The target is a tail assembly chaperone.

Target sequence: MKKLPAIELKEYEIDEVDGEFVHNVTNTERHPLFFNNKSMLVGKQYGILEKGLEQELFSMLGVVDKKAIKSFTNGDEVDSEQVIKITELLSIDHMKDIIWLAFVGAKNGECYDLEEFKEKYDEDFQTTLGVYMEVLMSNFKENNQPNAFKTGLAKSVASLGGKK

Starting binder sequence: SEAEEEIYELLKQIKDSPKGNEEVVAKIFEIFSSLSNEETLRIFKRLLKRVKKKRQRRKLRTTVLNVILERDDEEFLKEYVKIVKSQ

Here is the predicted structure of the unmutated complex.
């Protein structure tokens, strides 16, 4: 049984209360994430993914400390120096692109286009990085994969400490 | 053309509120789903030029994307992305 990451997508209204403008959440939807072959095909066509998730994970593992990666995945606070290293490697906008591709792959209900998705996705950088890392790591955990390359990636991910 | 006008009138019914548009969107989806890939893309392009409100344009883009994903056709998706990026 494979446990999928999930996100919340939100909608807002602006109300006026006692002469003040208030931004109220009017709808919250919970959606699973699953990065699959459809995610890859859509990512290729959008120009989001040229080299694939494997290359992104390897680049991340080569730059960021194991402790920091584990913290990102757990949603813990992370050292600002490590955050800076990640922002030099990846944009938050790209992280949202990858999360959107996983949203499309899971196809749970209406599949928003990229622009609409980003308007409804209202999470801070640390949460977004955590979700992004979870999508990457869940896709490469060892799972009876026949490919030796993917098996090597799964072992690397497991050494980062897997479960909470 | 009849499909284009019907979809245009439905798009005009899209409310600025995030709620209450589900039924209208479903009708638009059904109309596009009955069309060929070529007709869907042609009408999509024409409607993007006619529709000015941001929320209406967004629902149009999202609805056509869902039709494309149902059809699992890479060339259809490629042409859709070209249209969206030209905006």
């Amino acid at each position: 049984m494979k446990k999928l990451p999930a996100i919340e997508l939100k909608e807002y209204e602006i109300d006026e209360v006692d002469g003040e403008f208030v931004h109220n959440v009017t709808n919250t939807e919970r959606h699973p994430l699953f990065f699959n072959n459809k995610s890859m095909l859509v990512g290729k066509q959008y120009g989001i993914l040229e080299k694939g998730l494997e290359q992104e994970l390897f680049s991340m593992l080569g730059v960021v400390d194991k402790k920091a990666i584990k913290s990102f995945t757990n949603g813990d606070e992370v050292d600002s120096e490590q955050v800076i290293k990640i922002t030099e490697l990846l944009s938050i906008d790209h992280m949202k692109d990858i999360i959107w591709l996983a949203f499309v792959g899971a196809k749970n209900g209406e599949c928003y286009d990229l622009e609409e998705f980003k308007e409804k996705y209202d999470e801070d950088f640390q949460t977004t990085l955590g979700v992004y890392m979870e999508v990457l790591m869940s896709n490469f955990k060892e799972n009876n994969q026949p490919n030796a390359f993917k098996t090597g990636l799964a072992k690397s991910v497991a050494s980062l400490g897997g479960k909470k | 053309s009849e499909a284009e006008e019907e979809i245009y009138e439905l798009l005009k019914q899209i409310k600025d509120s995030p709620k209450g548009n589900e039924e209208v969107v479903a009708k638009i989806f059904e109309i596009f789903s009955s069309l060929s890939n070529e007709e869907t893309l042609r009408i999509f392009k024409r409607l993007l030029k006619r529709v000015k409100k941001k929320r209406q344009r967004r629902k149009l883009r999202t609805t056509v994307l869902n039709v494309i994903l149902e059809r699992d056709d890479e060339e259809f998706l490629k042409e859709y992305v070209k249209i969206v990026k030209s905006q």

Every structure and every effect on binding described here is a computer prediction, not a measurement.

## Mutant 1: E2S

Binder Glu2, in helix 1, has no assignable contacts, because the model cannot reliably place the starting binder on the target. Once E2S is introduced, predicted binding is neither tighter nor weaker. The placement remains uncertain, and the starting design stays as the parent sequence, on which the next change is made.

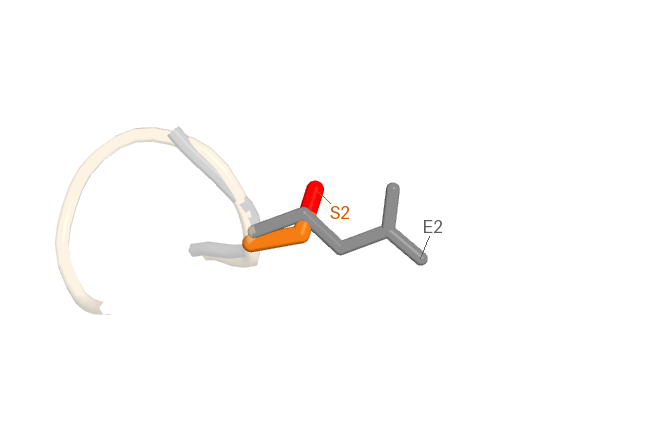
E2S, with no target residue near enough to draw; close-ups show old side chains in gray, new ones in orange and target residues in blue. The close-ups each come from a single predicted structure, whose polar contacts are dashed; the text counts only contacts that most of the models share.

## Mutant 2: L77F and K78W

Binder Leu77 and Lys78, in helix 5, likewise have no known partners. Per the model, making both aromatic probably impairs recognition of the target. There is still no dependable binding mode to explain why, and both changes are dropped.

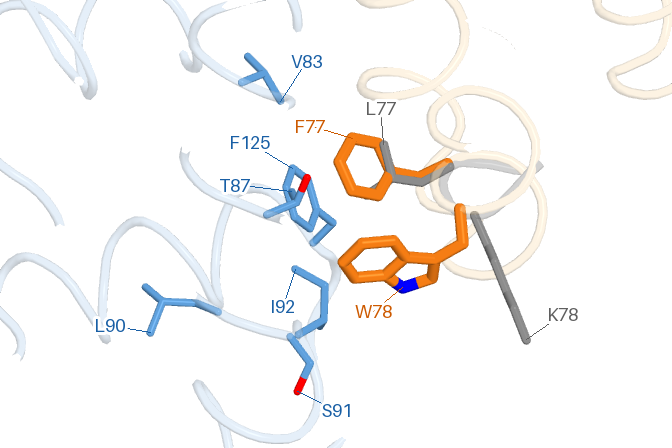
L77F and K78W near target Val83, Thr87, Leu90 and Phe125, with the old binder overlaid on the new pose.

## Mutant 3: R58L

Binder Arg58 lies in helix 4, its contacts also undefined. The R58L variant, set against the parent sequence, is predicted to be a far stronger binder. A well-defined complex appears, with Leu58 resting against target Glu115. Arginine might seem the natural partner for glutamate, but a compact leucine may fit better against its nonpolar stem and help the helix settle. R58L is carried forward.

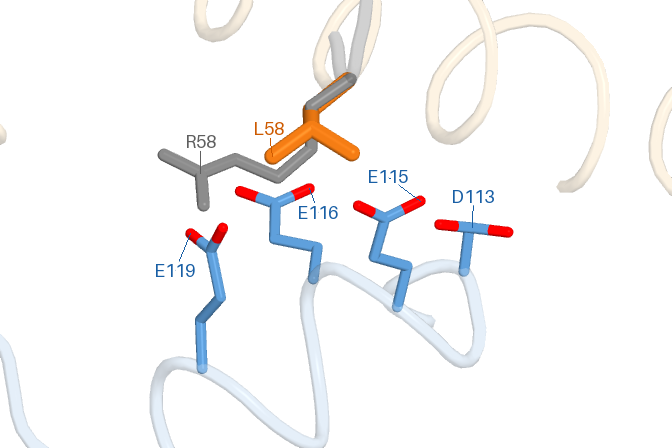
R58L beside target Asp113, Glu115, Glu116 and Glu119.

## Mutant 4: K59R and L77W

Binder Lys59 forms a salt bridge with target Glu116, while Leu77 lies against target Leu41, Val42 and Gln45. The prediction for K59R with L77W: a much worse binder. The model can no longer settle on a placement. Arginine keeps the charge, so crowding by tryptophan is a plausible cause, though the two are not tested separately. Neither is kept.

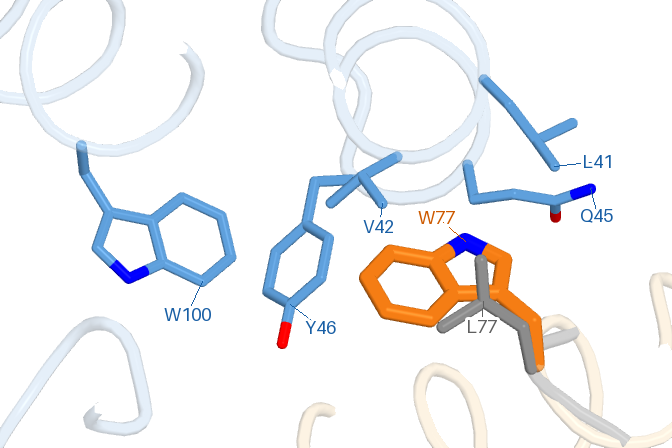
L77W overlaid on the parent's pose, near target Leu41, Val42 and Gln45.

## Mutant 5: L58Y and T62H

Binder Leu58 touches target Glu115. A turn along the helix, Thr62 contacts target Glu110 and Tyr112 and hydrogen-bonds to Glu116 and the Asp113 backbone. The binder bearing L58Y and T62H is expected to stick less well than the parent sequence.

Tyr58 reaches target Glu115, Glu116 and Glu119, hydrogen-bonding to the last, but His62 retains only the Tyr112 contact. The bonds lost at 62 may outweigh the gains at 58. The pair is discarded.

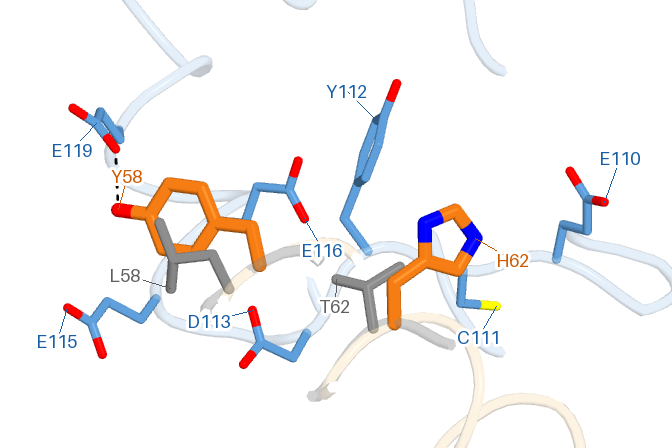
L58Y and T62H with target Tyr112, Asp113, Glu115, Glu116 and Glu119.

## Mutant 6: R61K

Binder Arg61, in helix 4, leans on target Asp113 and forms salt bridges with it and Glu115. Once R61K is introduced, the binder is predicted to become far weaker, and its position on the target turns uncertain. This lone change preserves charge, so charge is not enough. Arginine's broad guanidinium group probably spans the two carboxylates in a way lysine's amine cannot. Arg61 stays.

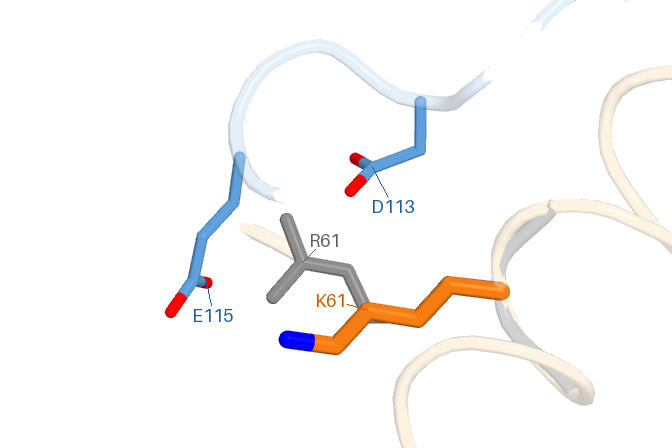
R61K overlaid on the parent's pose, beside target Asp113 and Glu115.

## Mutant 7: K59E and L65I

Binder Lys59 pairs with target Glu116, and Leu65, also in helix 4, only grazes target Trp100, Cys111, Tyr112 and Asp113. Per the model, K59E with L65I probably impairs recognition severely. No reliable complex emerges. Glutamate would turn attraction to Glu116 into repulsion, and isoleucine's branch near the backbone may also fit poorly. Both are rejected.

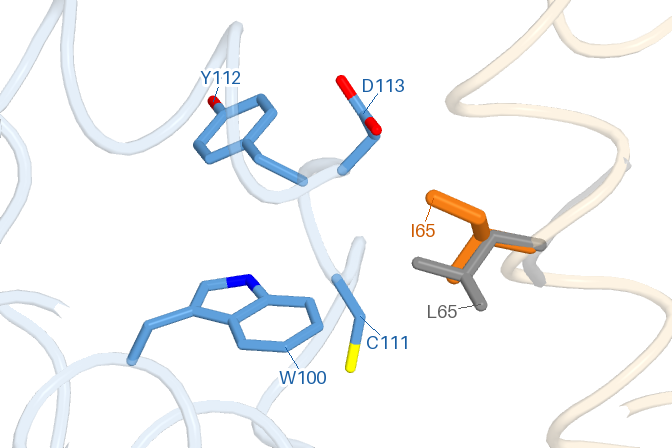
L65I overlaid on the parent's pose, near target Trp100, Cys111, Tyr112 and Asp113.

## Mutant 8: R55Y and R61H

Binder Arg55, in helix 4, has no persistent partner, whereas Arg61 bridges target Asp113 and Glu115. The R55Y and R61H variant is computed to be a much weaker binder than the parent sequence. Its docking is unresolved. Histidine is short and mostly neutral, so, as with lysine, losing arginine's bridges is the likely problem, although Tyr55 could contribute. The parent is unchanged.

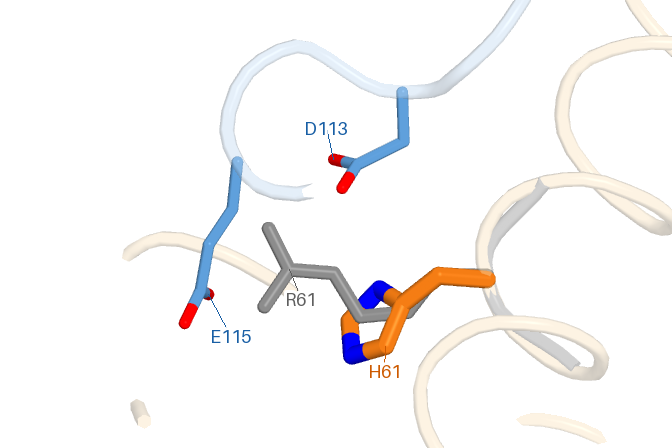
R61H overlaid on the parent's pose, next to target Asp113 and Glu115.

## Mutant 9: L65N and E74Y

Binder Leu65 brushes the patch around target Trp100, and Glu74, in helix 5, touches target Leu41. For L65N with E74Y, the model's verdict: a far worse binder.

Asn65 hydrogen-bonds to target Tyr46 and touches Asp113, Tyr74 spreads over Leu41, Val42 and Gln45, and binder Leu77 gains Tyr46. However, binder Leu58 loses Glu115, Thr62 loses its bond to the Asp113 backbone, and Val81 leaves Gln45. The new contacts seem to come at the cost of the established fit, and neither change is kept.

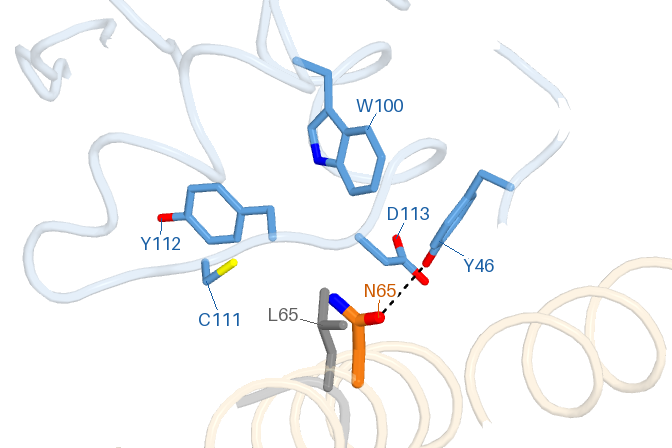
L65N among target Tyr46, Trp100, Cys111, Tyr112 and Asp113.

## Mutant 10: N66V and L77K

Binder Asn66, in helix 4, touches target Glu110 and hydrogen-bonds to the Cys111 backbone; Leu77 covers target Leu41, Val42 and Gln45. The binder bearing N66V and L77K sticks far worse than the parent sequence in the prediction, with no trustworthy placement. Valine's side chain cannot hydrogen-bond, and lysine brings charge to a largely nonpolar patch. Either could be responsible, and both are dropped.

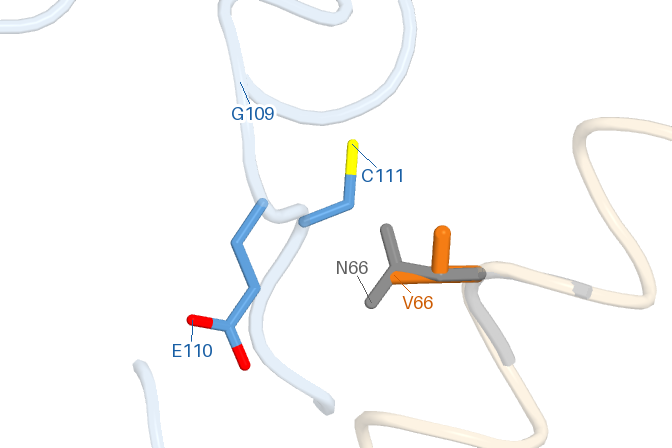
N66V overlaid on the parent's pose, beside target Gly109, Glu110 and Cys111.

## Mutant 11: L60F and T63V

Binder Leu60 and Thr63 sit in helix 4 without lasting target contacts. Once L60F and T63V are introduced, the modelled binding becomes tighter. Neither new residue engages the target, and the only new feature, binder Lys59 approaching the similarly charged target Lys120, does not explain the gain. Better packing within the binder is one possibility. Both changes join the parent sequence.

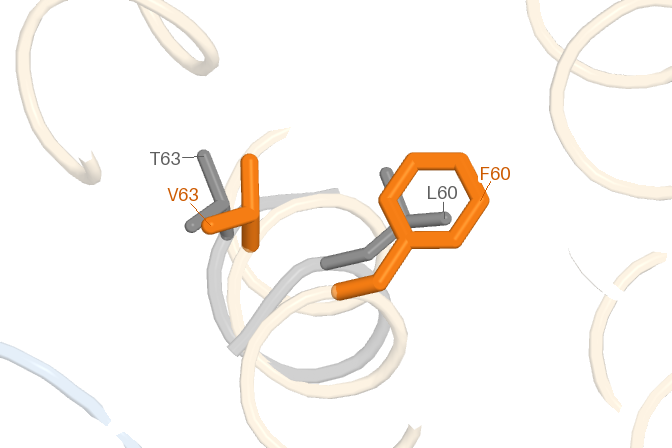
L60F and T63V, with no target residue close enough to draw.

## Mutant 12: K27R and L65F

Binder Lys27, in helix 2, makes no consistent target contact, and Leu65 still only skims its patch. Per the model, K27R with L65F probably enhances recognition.

Arg27 finds no partner, but Phe65 sits firmly against target Trp100, Val104, Cys111, Tyr112 and Asp113. Binder Arg61 also settles against Glu115, while Arg55 gives up a salt bridge it had by now made with Glu119 and nears Lys120. The ring plausibly fills nonpolar space that leucine, isoleucine and asparagine cannot, although L65F is never tested alone. Both changes are carried forward.

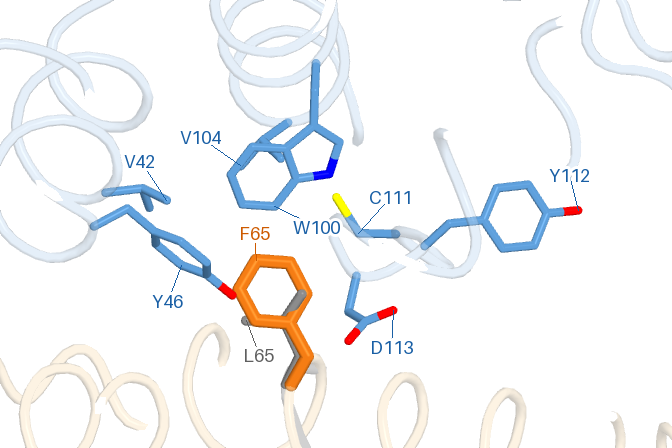
L65F amid target Trp100, Val104, Cys111, Tyr112 and Asp113.

## Mutant 13: N66R and K78I

Binder Asn66 touches target Cys111 and hydrogen-bonds to its backbone, while Lys78 just reaches target Gln45. The N66R and K78I variant, compared with the parent sequence, is predicted to be a weaker binder.

Arg66 preserves the Cys111 interactions and adds target Gly109, and Ile78 rests on Gln45. Binder Leu77 picks up Leu41, and Arg55 moves away from Lys120. These apparently favorable shifts do not account for the decline. The changes are set aside.

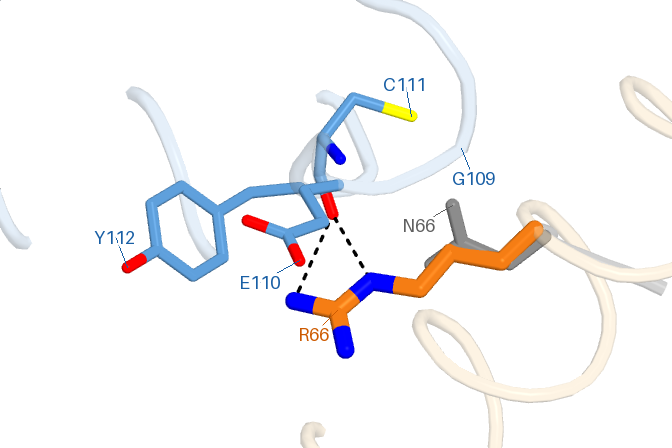
N66R alongside target Gly109, Glu110, Cys111 and Tyr112.

## Mutant 14: K54Q and V81R

Binder Lys54, in helix 4, forms a salt bridge with target Glu119, and Val81, in helix 5, nestles against target Gln45 and Tyr46. The computed result of K54Q with V81R: a much worse binder. Its placement becomes unreliable. Glutamine removes a charge pair, and arginine may be too long and polar for valine's spot. Neither is retained.

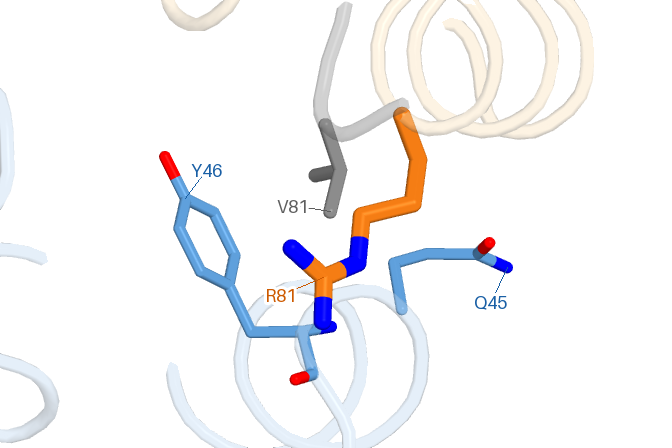
V81R overlaid on the parent's pose, by target Gln45 and Tyr46.

## Mutant 15: T62N and Y80R

Binder Thr62 touches target Tyr112 and hydrogen-bonds to Glu116 and the Asp113 backbone; Tyr80, in helix 5, also hydrogen-bonds to Asp113. The binder bearing T62N and Y80R is predicted to stick much worse than the parent sequence. The model finds no clear arrangement. Both changes alter partners of Asp113, so disruption there is a reasonable guess. The parent stands.

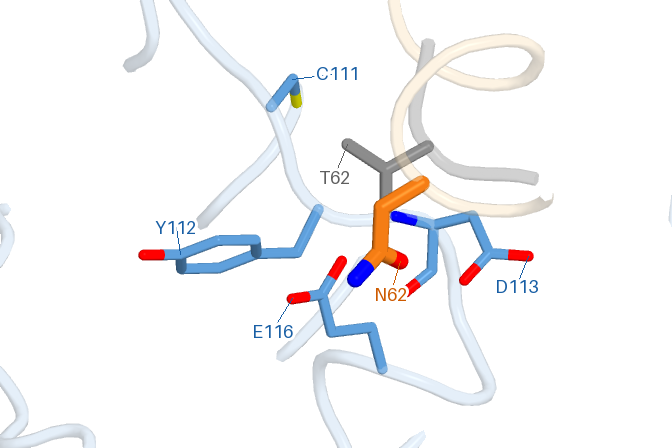
T62N overlaid on the parent's pose, near target Tyr112, Asp113 and Glu116.

## Mutant 16: T62N and E74G

Binder Thr62 has the same partners, and Glu74 now only lightly touches target Leu41 and Gln45. Once T62N and E74G are introduced, expected binding becomes far weaker.

Asn62 keeps the hydrogen bonds but trades contact with target Tyr112 for contact with Glu116. Gly74 stays marginal, and binder Arg55 and Lys59 draw away from Lys120. Two poor predictions with asparagine suggest it fits badly, though glycine may also destabilize helix 5. Both changes are discarded.

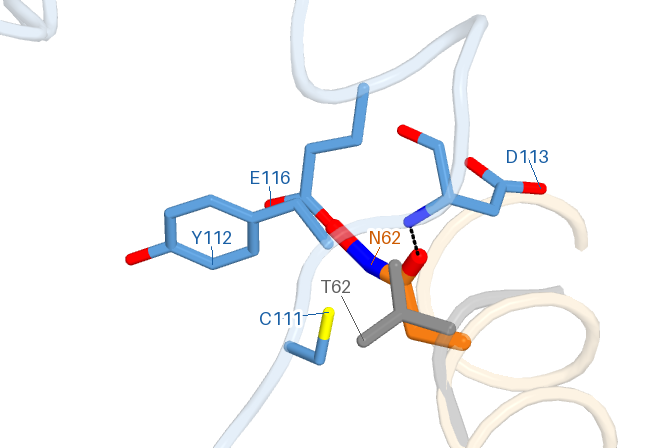
T62N with target Cys111, Tyr112, Asp113 and Glu116.

## Mutant 17: I31V and T62S

Binder Ile31, in helix 2, has no regular target partner, while Thr62 engages target Tyr112, Asp113 and Glu116. Per the model, I31V with T62S probably leaves recognition intact. Val31 stays uninvolved, and Ser62 reproduces threonine's interactions, which neither histidine nor asparagine does in full. A small hydroxyl side chain therefore seems to be what matters. With no gain, the parent is kept.

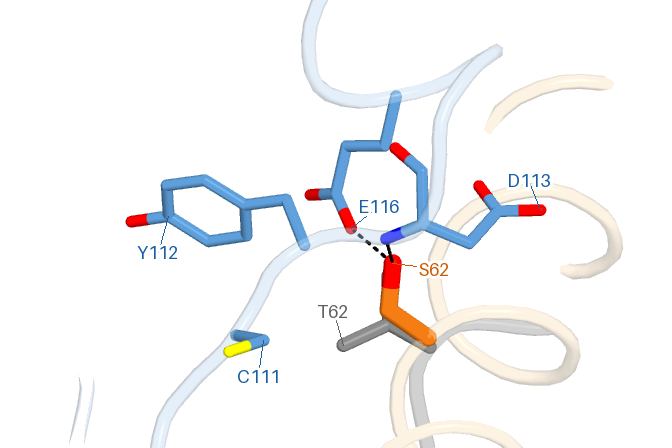
T62S beside target Cys111, Tyr112, Asp113 and Glu116.

## What the target wants

The best design is mutant 12, carrying K27R, R58L, L60F, T63V and L65F. It is predicted to bind far better than the start, with a well-defined interface.

Final sequence: SEAEEEIYELLKQIKDSPKGNEEVVARIFEIFSSLSNEETLRIFKRLLKRVKKKRQRLKFRTVVFNVILERDDEEFLKEYVKIVKSQ

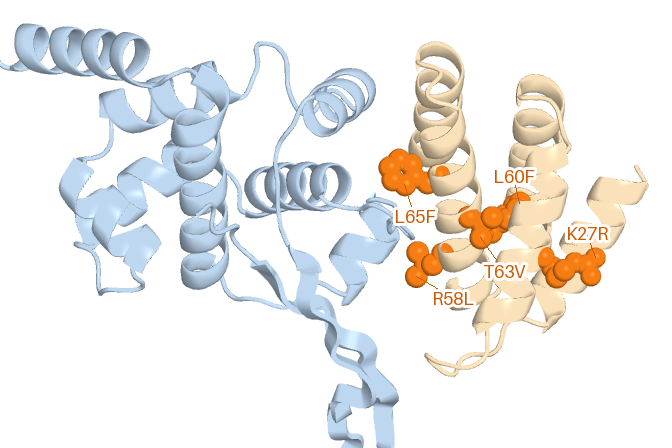
The final complex, with the target pale blue, the binder pale orange and side chains that differ from the start as orange spheres.

The predictions favor a binder whose helix 4 follows the target's Cys111 to Asp113 loop and the adjoining acidic helix. They favor leucine at binder position 58 against Glu115 and Glu116, arginine at 61 bridging Asp113 and Glu115, and threonine or serine at 62. The evidence is most direct for 58 and 61, which were each changed alone.

Paired changes support phenylalanine at 65 against target Trp100 and Val104, asparagine at 66 for the Cys111 backbone, and lysines at 54 and 59 for Glu119 and Glu116. On helix 5, they support modest nonpolar residues at 77 and 81, facing target Val42, Gln45 and Tyr46, and tyrosine at 80 for Asp113. Binder Pro18, Leu69 and Lys85 touch target Glu11, Cys111 and Tyr46, respectively, but are untested.

The predictions argue against replacing Arg61, even with lysine. Less directly, they disfavor an acid at 59, histidine or asparagine at 62, and bulky or charged residues at 77 and 81. Extra contacts alone are a poor guide, since several mutants gain them and are still predicted to bind worse.